# Tuning an antibody against the antitoxin HigA

The target is HigA from Algoriphagus, a helix-turn-helix transcriptional regulator and antitoxin.

Target sequence: MDRDLPEVDPVEMIKIRMEDFGFNTTTLAKENGDKGTVSKVLNYKQSLSLAMIRKFSHLLKIPAERLIKEYPLKKAI

Starting antibody Fv: VH: QVQLQQPGAELVRPGASVKLSCKASGYSFSIQYINWFKQRPDQGLEWIGRINTNFGDIHYNQKFKDKAILTVDRSSSTAYMQLSSLTSEDSAVYYCTRPDRKAGGGPDKYYWGQGTSVTVSS VL: DVVMTQTPLSLPVSLGDQASISCRSSQTLLNVRGDTLLHWYLQKPGQSPKLLIYKVSNRASGVPDRFSGSGSGTDFTLKISRVEAEDLGVYFCSQTLGPQVTFGGGTKLEIK

Backbone model:
Amino acid sequence: MDRDLPEVDPVEMIKIRMEDFGFNTTTLAKENGDKGTVSKVLNYKQSLSLAMIRKFSHLLKIPAERLIKEYPLKKAI
Amino acid sequence: QVQLQQPGAELVRPGASVKLSCKASGYSFSIQYINWFKQRPDQGLEWIGRINTNFGDIHYNQKFKDKAILTVDRSSSTAYMQLSSLTSEDSAVYYCTRPDRKAGGGPDKYYWGQGTSVTVSS
Amino acid sequence: DVVMTQTPLSLPVSLGDQASISCRSSQTLLNVRGDTLLHWYLQKPGQSPKLLIYKVSNRASGVPDRFSGSGSGTDFTLKISRVEAEDLGVYFCSQTLGPQVTFGGGTKLEIK
């Protein structure tokens, strides 16, 4: 099912699927329990934890192997 | 360039079913929904539903939940909408659309099929 | 459900006039990326809708600069600075915040 997926990083995949299901940061954070952490992850300021990968894979119907891929974070300035 | 090909017309009898096709051509890297719309003369566009061609999830307008069935054949790049138990209220032009979603980003614009005119008559 | 209310329903004009069409949504249309997902289409008789403006104010490829879109929050406007004969038809605003896609009821731009 997922062999035709675009080659985007895990955060971009999460954003695509948030758009598909009509989530915003607040509504996604209700499932994760921490809006601040979700916001940092979506802005590349913090990496996905294993717990977040499991929750977002289930909630957003993303194959988990797409969320474990390595990706760069933004530099702290 | 993505194009969506729909047959121009379907003439069907009341109580029958019809399966409308929407064939995508052109190369695409993006995750896509194929949306379906109904437009009767002198009326606006009603959203019927959408199907994700990558993940297979389907969303229906509740009004059409018992009328329309959305499917996709990924090998032929064709989306289908089956309309059942046809009545004169189902006579309309039916459009399929899909977003032009670039790799690594959200959708910028939508492509439209030419529409299929369905006429339900005895 | 997001309701899109469009005014006027009919807009008679003379060629060369300015036209202004209003669209109001029942909620904000802001997505996770910070884009406002409000779009404008023109449908000419016998044709499918054609995209004019996407994300409030961005003209689609090939759309003349006499078309402009503006707005924020829940209130949006399409303006045509100098109406030409090819601009006649029915204009729709549309929202794609999702999962549902909805359209305004349409505005028929027609000659007086």

The site spans the helical stretch from Glu12 to Phe21, the loops on either side, and a more distant loop carrying Lys61 and Pro63. Numbering is sequential along each chain. Antibody residues carry a VH or VL label, and unlabelled residues belong to the target.

Every structure and every effect on binding described here is computed, not measured. Each mutant is built on, and compared with, the best design so far, called the template.

## 1. VH R50I + F55L

VH R50I + F55L ranks far lower than the starting design. In CDR-H2, VH Arg50 hydrogen-bonds to the Asp20 backbone, while VH Phe55 rests against Leu5, Arg17 and Pro63. Isoleucine cannot donate that bond and leucine offers less surface, but the mutant has no reliable pose to show which matters.

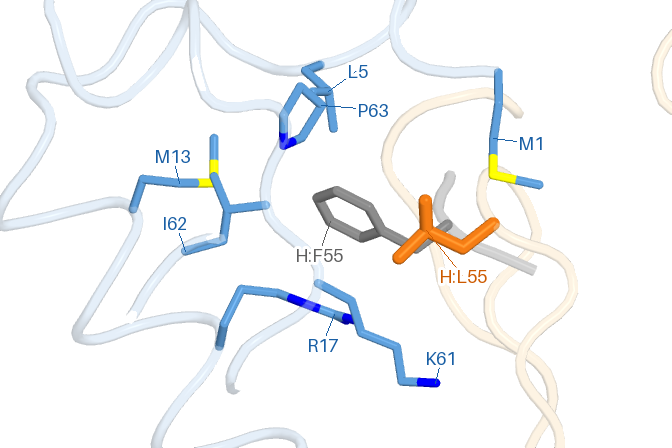
VH F55L overlaid on the template pose near Leu5, Arg17 and Pro63, with the old side chain gray, the new one orange and target residues blue. Throughout, dashed lines are the polar contacts of just the one model drawn; only those that persist from model to model count as bonds in the text.

## 2. VH F29W + R50I

VH F29W + R50I also ranks much worse. VH Phe29 in CDR-H1 only grazes Pro6, and the mutant cannot be placed with confidence. Losing the VH Arg50 hydrogen bond is a plausible cause shared with the previous mutant, although the bulkier tryptophan may contribute.

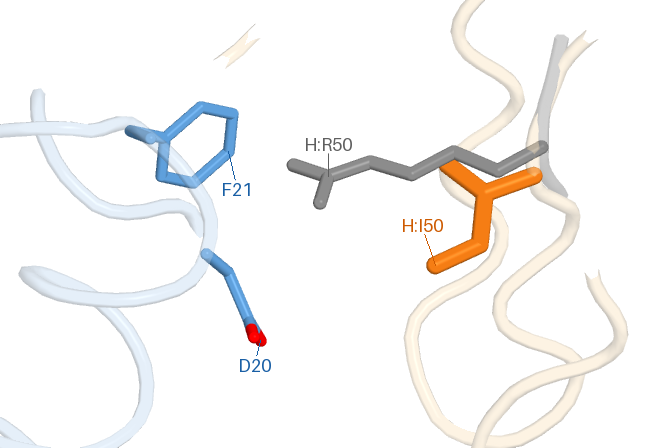
VH R50I overlaid on the template pose beside Asp20 and Phe21.

## 3. VH N52R + R101A

VH N52R + R101A is expected to reduce affinity sharply, and its binding mode is uncertain. Alanine cannot reproduce the salt bridge from VH Arg101 in CDR-H3 to Asp20, or its packing against Ile16. In CDR-H2, VH Asn52 lies lightly against Arg17 and Asp20, where an arginine could meet repulsion as well as attraction.

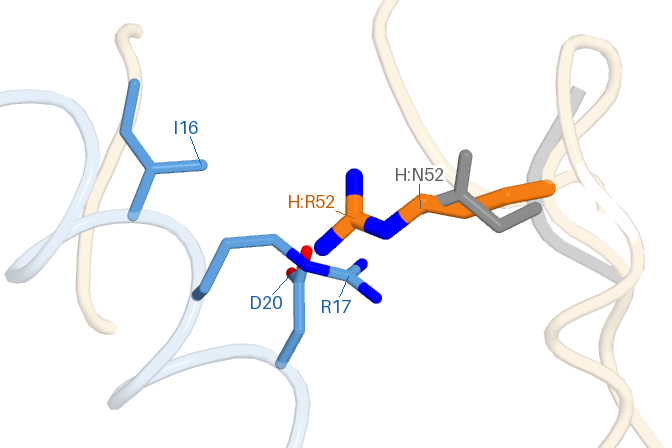
VH N52R overlaid on the template pose near Ile16, Arg17 and Asp20.

## 4. VH Y33W + F55Y

VH Y33W + F55Y ranks lower, with no dependable pose. VH Tyr33 in CDR-H1 packs against Asp20, and VH Phe55 occupies a partly hydrophobic patch. Both stay aromatic, so the larger ring or the added hydroxyl may simply fit less well.

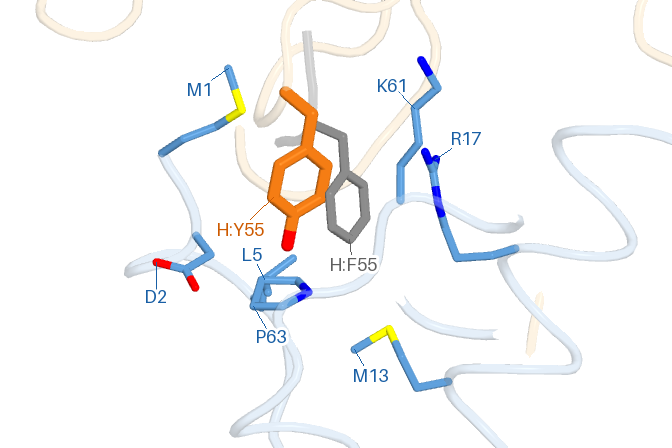
VH F55Y overlaid on the template pose near Leu5, Met13, Arg17 and Pro63.

## 5. VH H59S + R101N

With VH H59S + R101N, the ranking falls steeply and the pose is unresolved. Serine lacks the ring that VH His59 in CDR-H2 lays against Phe21. Asparagine, like alanine earlier, lacks the reach and charge of VH Arg101, suggesting that the bridge to Asp20 matters.

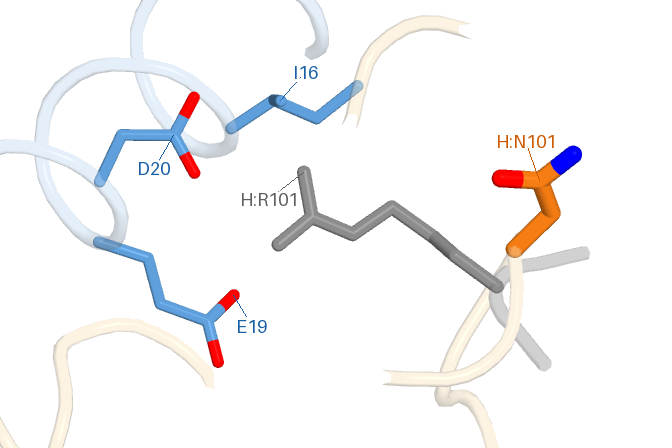
VH R101N with Ile16, Glu19 and Asp20.

## 6. VH A103P + VL L97V

VH A103P + VL L97V ranks far higher and becomes the template. VH Pro103 in CDR-H3 gives up alanine's faint contact with Val8, while VL Val97 in CDR-L3 brushes Gly22 as well as Glu19. Elsewhere, VH Asn52 gains a hydrogen bond to Asp20 and VH Arg101 a salt bridge to Glu19, though VH Tyr33 stops packing against Asp20. Proline may stiffen the loop in a useful shape, but neither mutation is tested alone.

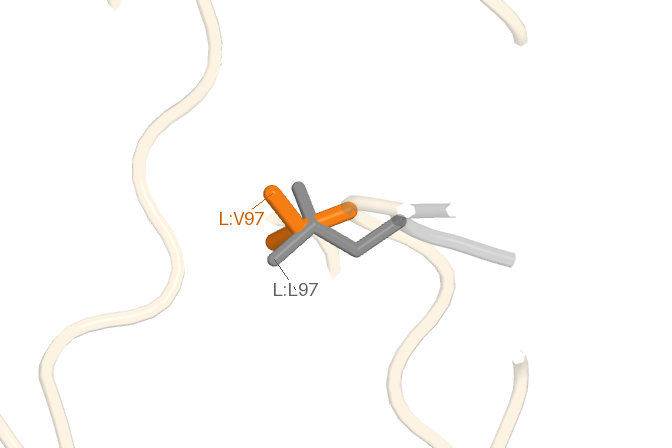
VL L97V, with no target residue close enough to be drawn.

## 7. VH D57T + VL R33Y

A large loss of affinity is predicted for VH D57T + VL R33Y. VH Asp57 in CDR-H2 pairs with Arg17, and VL Arg33 in CDR-L1 pairs with Glu12 and Glu19. Neutral replacements cannot form these salt bridges, which probably outweighs any relief of repulsion between VL Arg33 and Lys15. No convincing pose emerges.

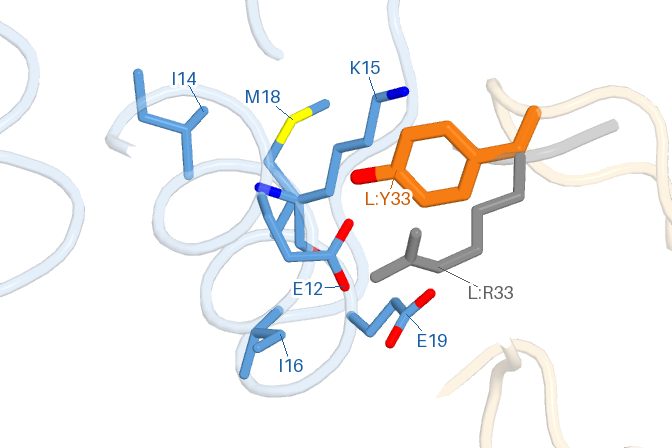
VL R33Y overlaid on the template pose near Glu12, Lys15 and Glu19.

## 8. VH R50K + VL R33S

VH R50K + VL R33S ranks far worse. VH Lys50 keeps the hydrogen bond to the Asp20 backbone, but loses arginine's bond to the Glu19 backbone and its packing against Asp20. VL Ser33 forfeits the bridges to both glutamates and only skims Lys15. Hydrophobic contacts also shift, with VH Ile31 leaving Pro6 and Met13. Keeping the charge at VH 50 is not enough to preserve this pair's interactions.

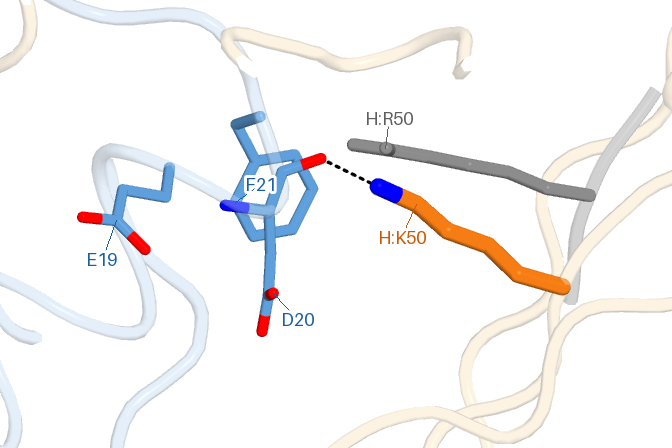
VH R50K beside Glu19, Asp20 and Phe21.

## 9. VH F55S + G106V

VH F55S + G106V lands much lower in the ranking, without a trustworthy pose. Serine removes the ring that covers Leu5 and Arg17. VH Gly106 in CDR-H3 makes only glancing contact with Glu19, but a branched valine could restrict the loop's backbone.

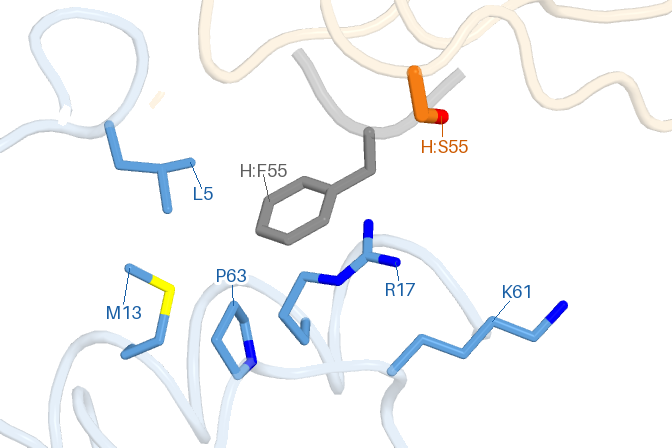
VH F55S overlaid on the template pose near Leu5, Met13 and Arg17.

## 10. VH N52Y + G106Y

VH N52Y + G106Y is expected to reduce affinity greatly. It replaces the amide that now hydrogen-bonds to Asp20 and puts a large ring on a glycine near Glu19. Crowding is plausible at either position, though the modelled complex is too uncertain to confirm it.

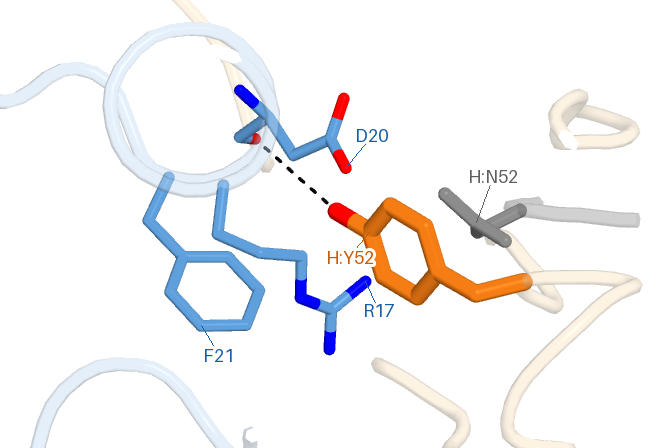
VH N52Y with Arg17, Asp20 and Phe21.

## 11. VH F55D + VL N31Y

VH F55D + VL N31Y ranks far below the template and cannot be reliably placed. VL Asn31 in CDR-L1 lies just within reach of Glu19, where tyrosine may be too large. Aspartate at VH 55 might complement Arg17, but it sacrifices the nonpolar surface facing Leu5.

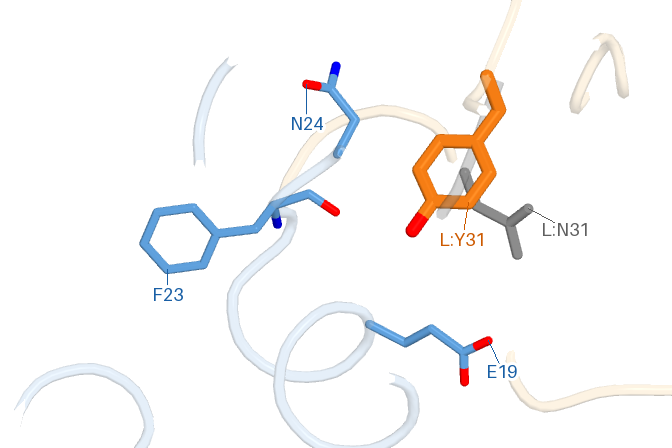
VL N31Y overlaid on the template pose near Glu19, Phe23 and Asn24.

## 12. VH H59E + VL P99Y

For VH H59E + VL P99Y, the ranking is much worse and the pose doubtful. VH His59 and VL Pro99 of CDR-L3 both pack against Phe21. Glutamate is a poor partner for that aromatic ring, and tyrosine may overfill the space that proline occupies.

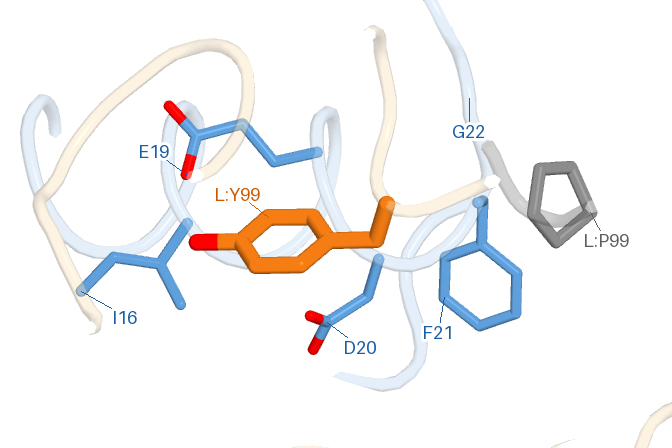
VL P99Y overlaid on the template pose near Asp20, Phe21 and Gly22.

## 13. VH K102S + VL P99F

VH K102S + VL P99F ranks far lower, again with no clear binding mode. VH Lys102 in CDR-H3 has no lasting target contact to lose. Suspicion therefore leans toward VL 99, where proline's compact ring and constrained backbone may suit Phe21 better than either aromatic replacement.

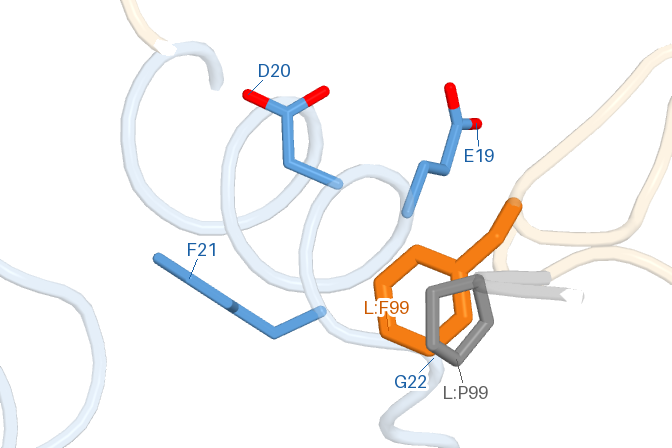
VL P99F with Glu19, Asp20, Phe21 and Gly22.

## 14. VH P99R + VL V32F

VH P99R + VL V32F is expected to enhance affinity, and both mutations are carried forward. In CDR-H3, VH Arg99 forms a salt bridge to Asp20 where proline had no steady contact. In CDR-L1, VL Phe32 keeps valine's packing against Lys15, Met18 and Glu19 and extends it to Asn24.

VH Tyr33 gains hydrogen bonds to Arg17 and Asp20, and VH Ser30 a backbone bond to Asp4, while VH Asn52 loses its bond to Asp20. The added charge pairing and the broader surface could both help.

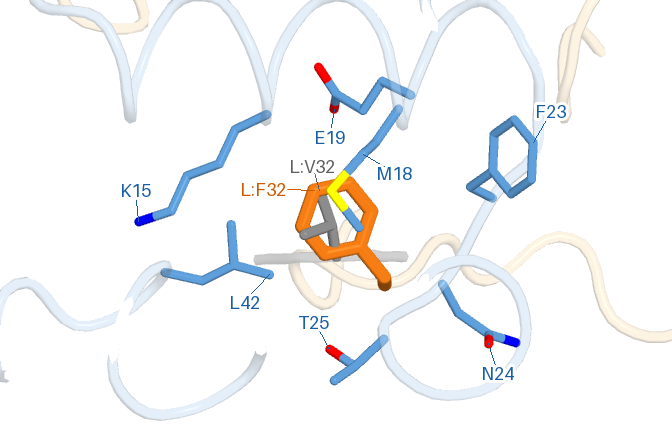
VL V32F with Lys15, Met18, Glu19 and Asn24.

## 15. VH D57W + VL N31Y

VH D57W + VL N31Y ranks much worse, and its placement is unreliable. VH Asp57 bridges to Arg17 and packs against Phe21 and Lys61, while VL Asn31 now hydrogen-bonds to Glu19. Large aromatics probably disrupt these short polar links.

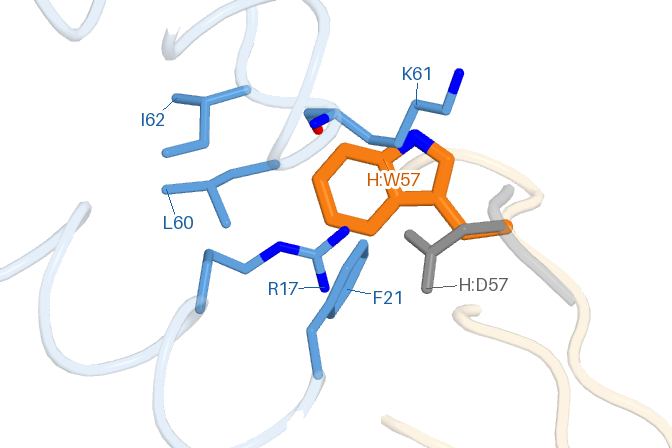
VH D57W overlaid on the template pose near Arg17, Phe21 and Lys61.

## 16. VH G104L + VL L37Q

VH G104L + VL L37Q ranks better and is the new template. Neither position, in CDR-H3 and CDR-L1 respectively, holds a steady target contact before or after. Framework residue VH Arg74 even loses a salt bridge to Asp4, and VH Pro103 its packing against Pro6. The contacts do not explain the gain.

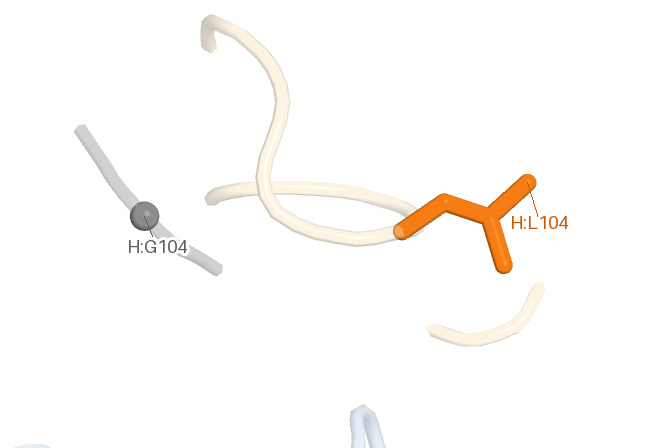
VH G104L, with the old binder overlaid on the new pose and no target residue close enough to be drawn.

## 17. VH I31D + VL R33I

VH I31D + VL R33I is predicted to weaken binding greatly. VH Ile31 in CDR-H1 covers Pro6, Met13 and Ile16, whereas aspartate leaves this hydrophobic patch and merely grazes Asp4 and Leu5. VL Ile33 still packs against Glu19 but cannot bridge to either glutamate. Several CDR-H1 contacts with Asp4 also disappear, despite a new hydrogen bond from VH Ser28.

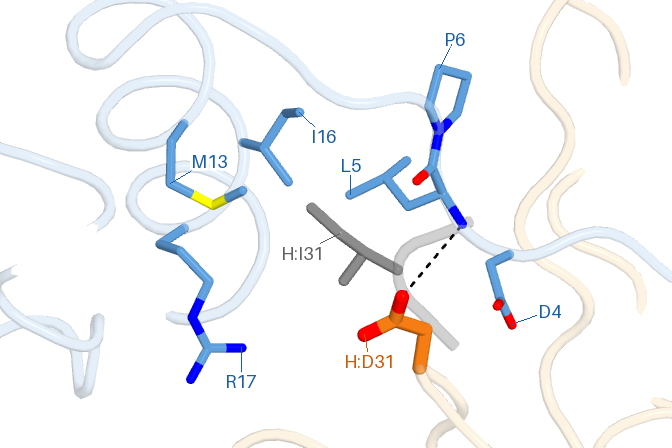
VH I31D with Asp4, Leu5, Pro6, Met13 and Ile16.

## 18. VH Q32N + VL G98R

VH Q32N + VL G98R ranks lower. In CDR-L3, VL Arg98 hydrogen-bonds to the Gly22 backbone, replacing glycine's light contacts from Glu19 to Gly22. In CDR-H1, VH Asn32 brushes Asp2 instead of Asp4. Hydrogen bonds from VH Tyr27 and VH Ser30 to Asp4, and from VH Tyr33 to Asp20, are lost, which may outweigh the new bond and some added packing.

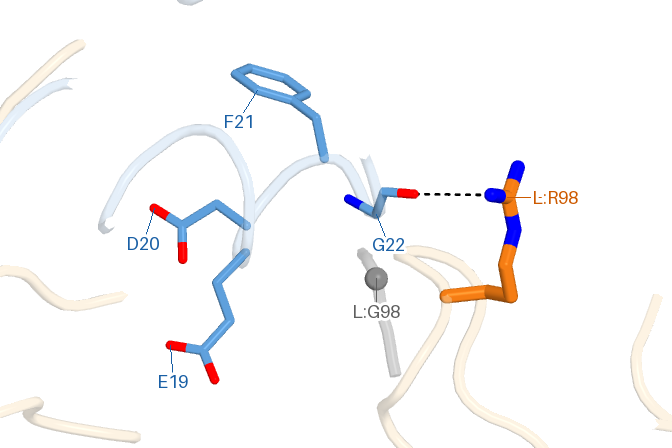
VL G98R beside Glu19, Asp20, Phe21 and Gly22.

## The final design and what HigA wants

The best design is mutant 16, carrying VH P99R + A103P + G104L and VL V32F + L37Q + L97V. It ranks far higher than the start, and its interface is predicted with confidence.

Final Fv: VH: QVQLQQPGAELVRPGASVKLSCKASGYSFSIQYINWFKQRPDQGLEWIGRINTNFGDIHYNQKFKDKAILTVDRSSSTAYMQLSSLTSEDSAVYYCTRRDRKPLGGPDKYYWGQGTSVTVSS VL: DVVMTQTPLSLPVSLGDQASISCRSSQTLLNFRGDTQLHWYLQKPGQSPKLLIYKVSNRASGVPDRFSGSGSGTDFTLKISRVEAEDLGVYFCSQTVGPQVTFGGGTKLEIK

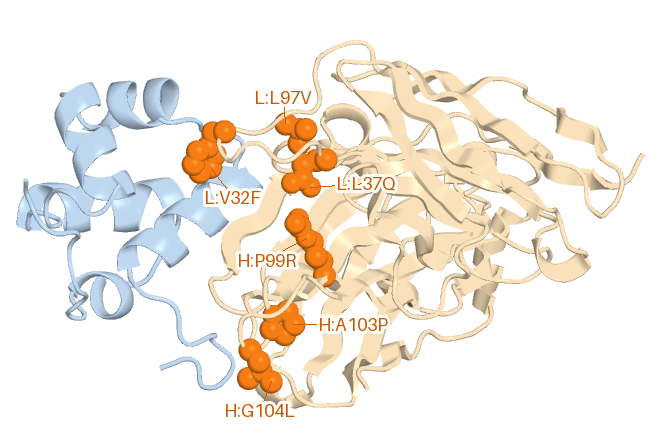
The final complex, with the target pale blue, the antibody pale orange and side chains that differ from the start as orange spheres.

The predictions favor arginines facing the helix's acidic residues: VH Arg99 at Asp20, VH Arg101 at Glu19 and Asp20, and VL Arg33 at Glu12 and Glu19. VH Asp57 supplies the opposite charge for Arg17. Hydrogen bonds from VH Arg50, VH Tyr33 and VL Asn31 complete this polar center, while CDR-H1, VH Asn54 and VH Arg74 hold the loop around Asp2 and Asp4.

Around that center, the models prefer well-fitted packing: VH Ile31 on Pro6, Met13 and Ile16, VH Phe55 between Leu5 and Pro63, VH His59 and VL Pro99 on Phe21, and VL Phe32 across Met18.

They disfavor neutralizing the salt bridges, putting small polar or acidic residues on the hydrophobic patches, and adding aromatic bulk at VH 52, VH 57, VL 31 or VL 99. Loop positions with little direct contact can also accompany gains. Because every mutant carries two mutations, each single-position preference remains an inference.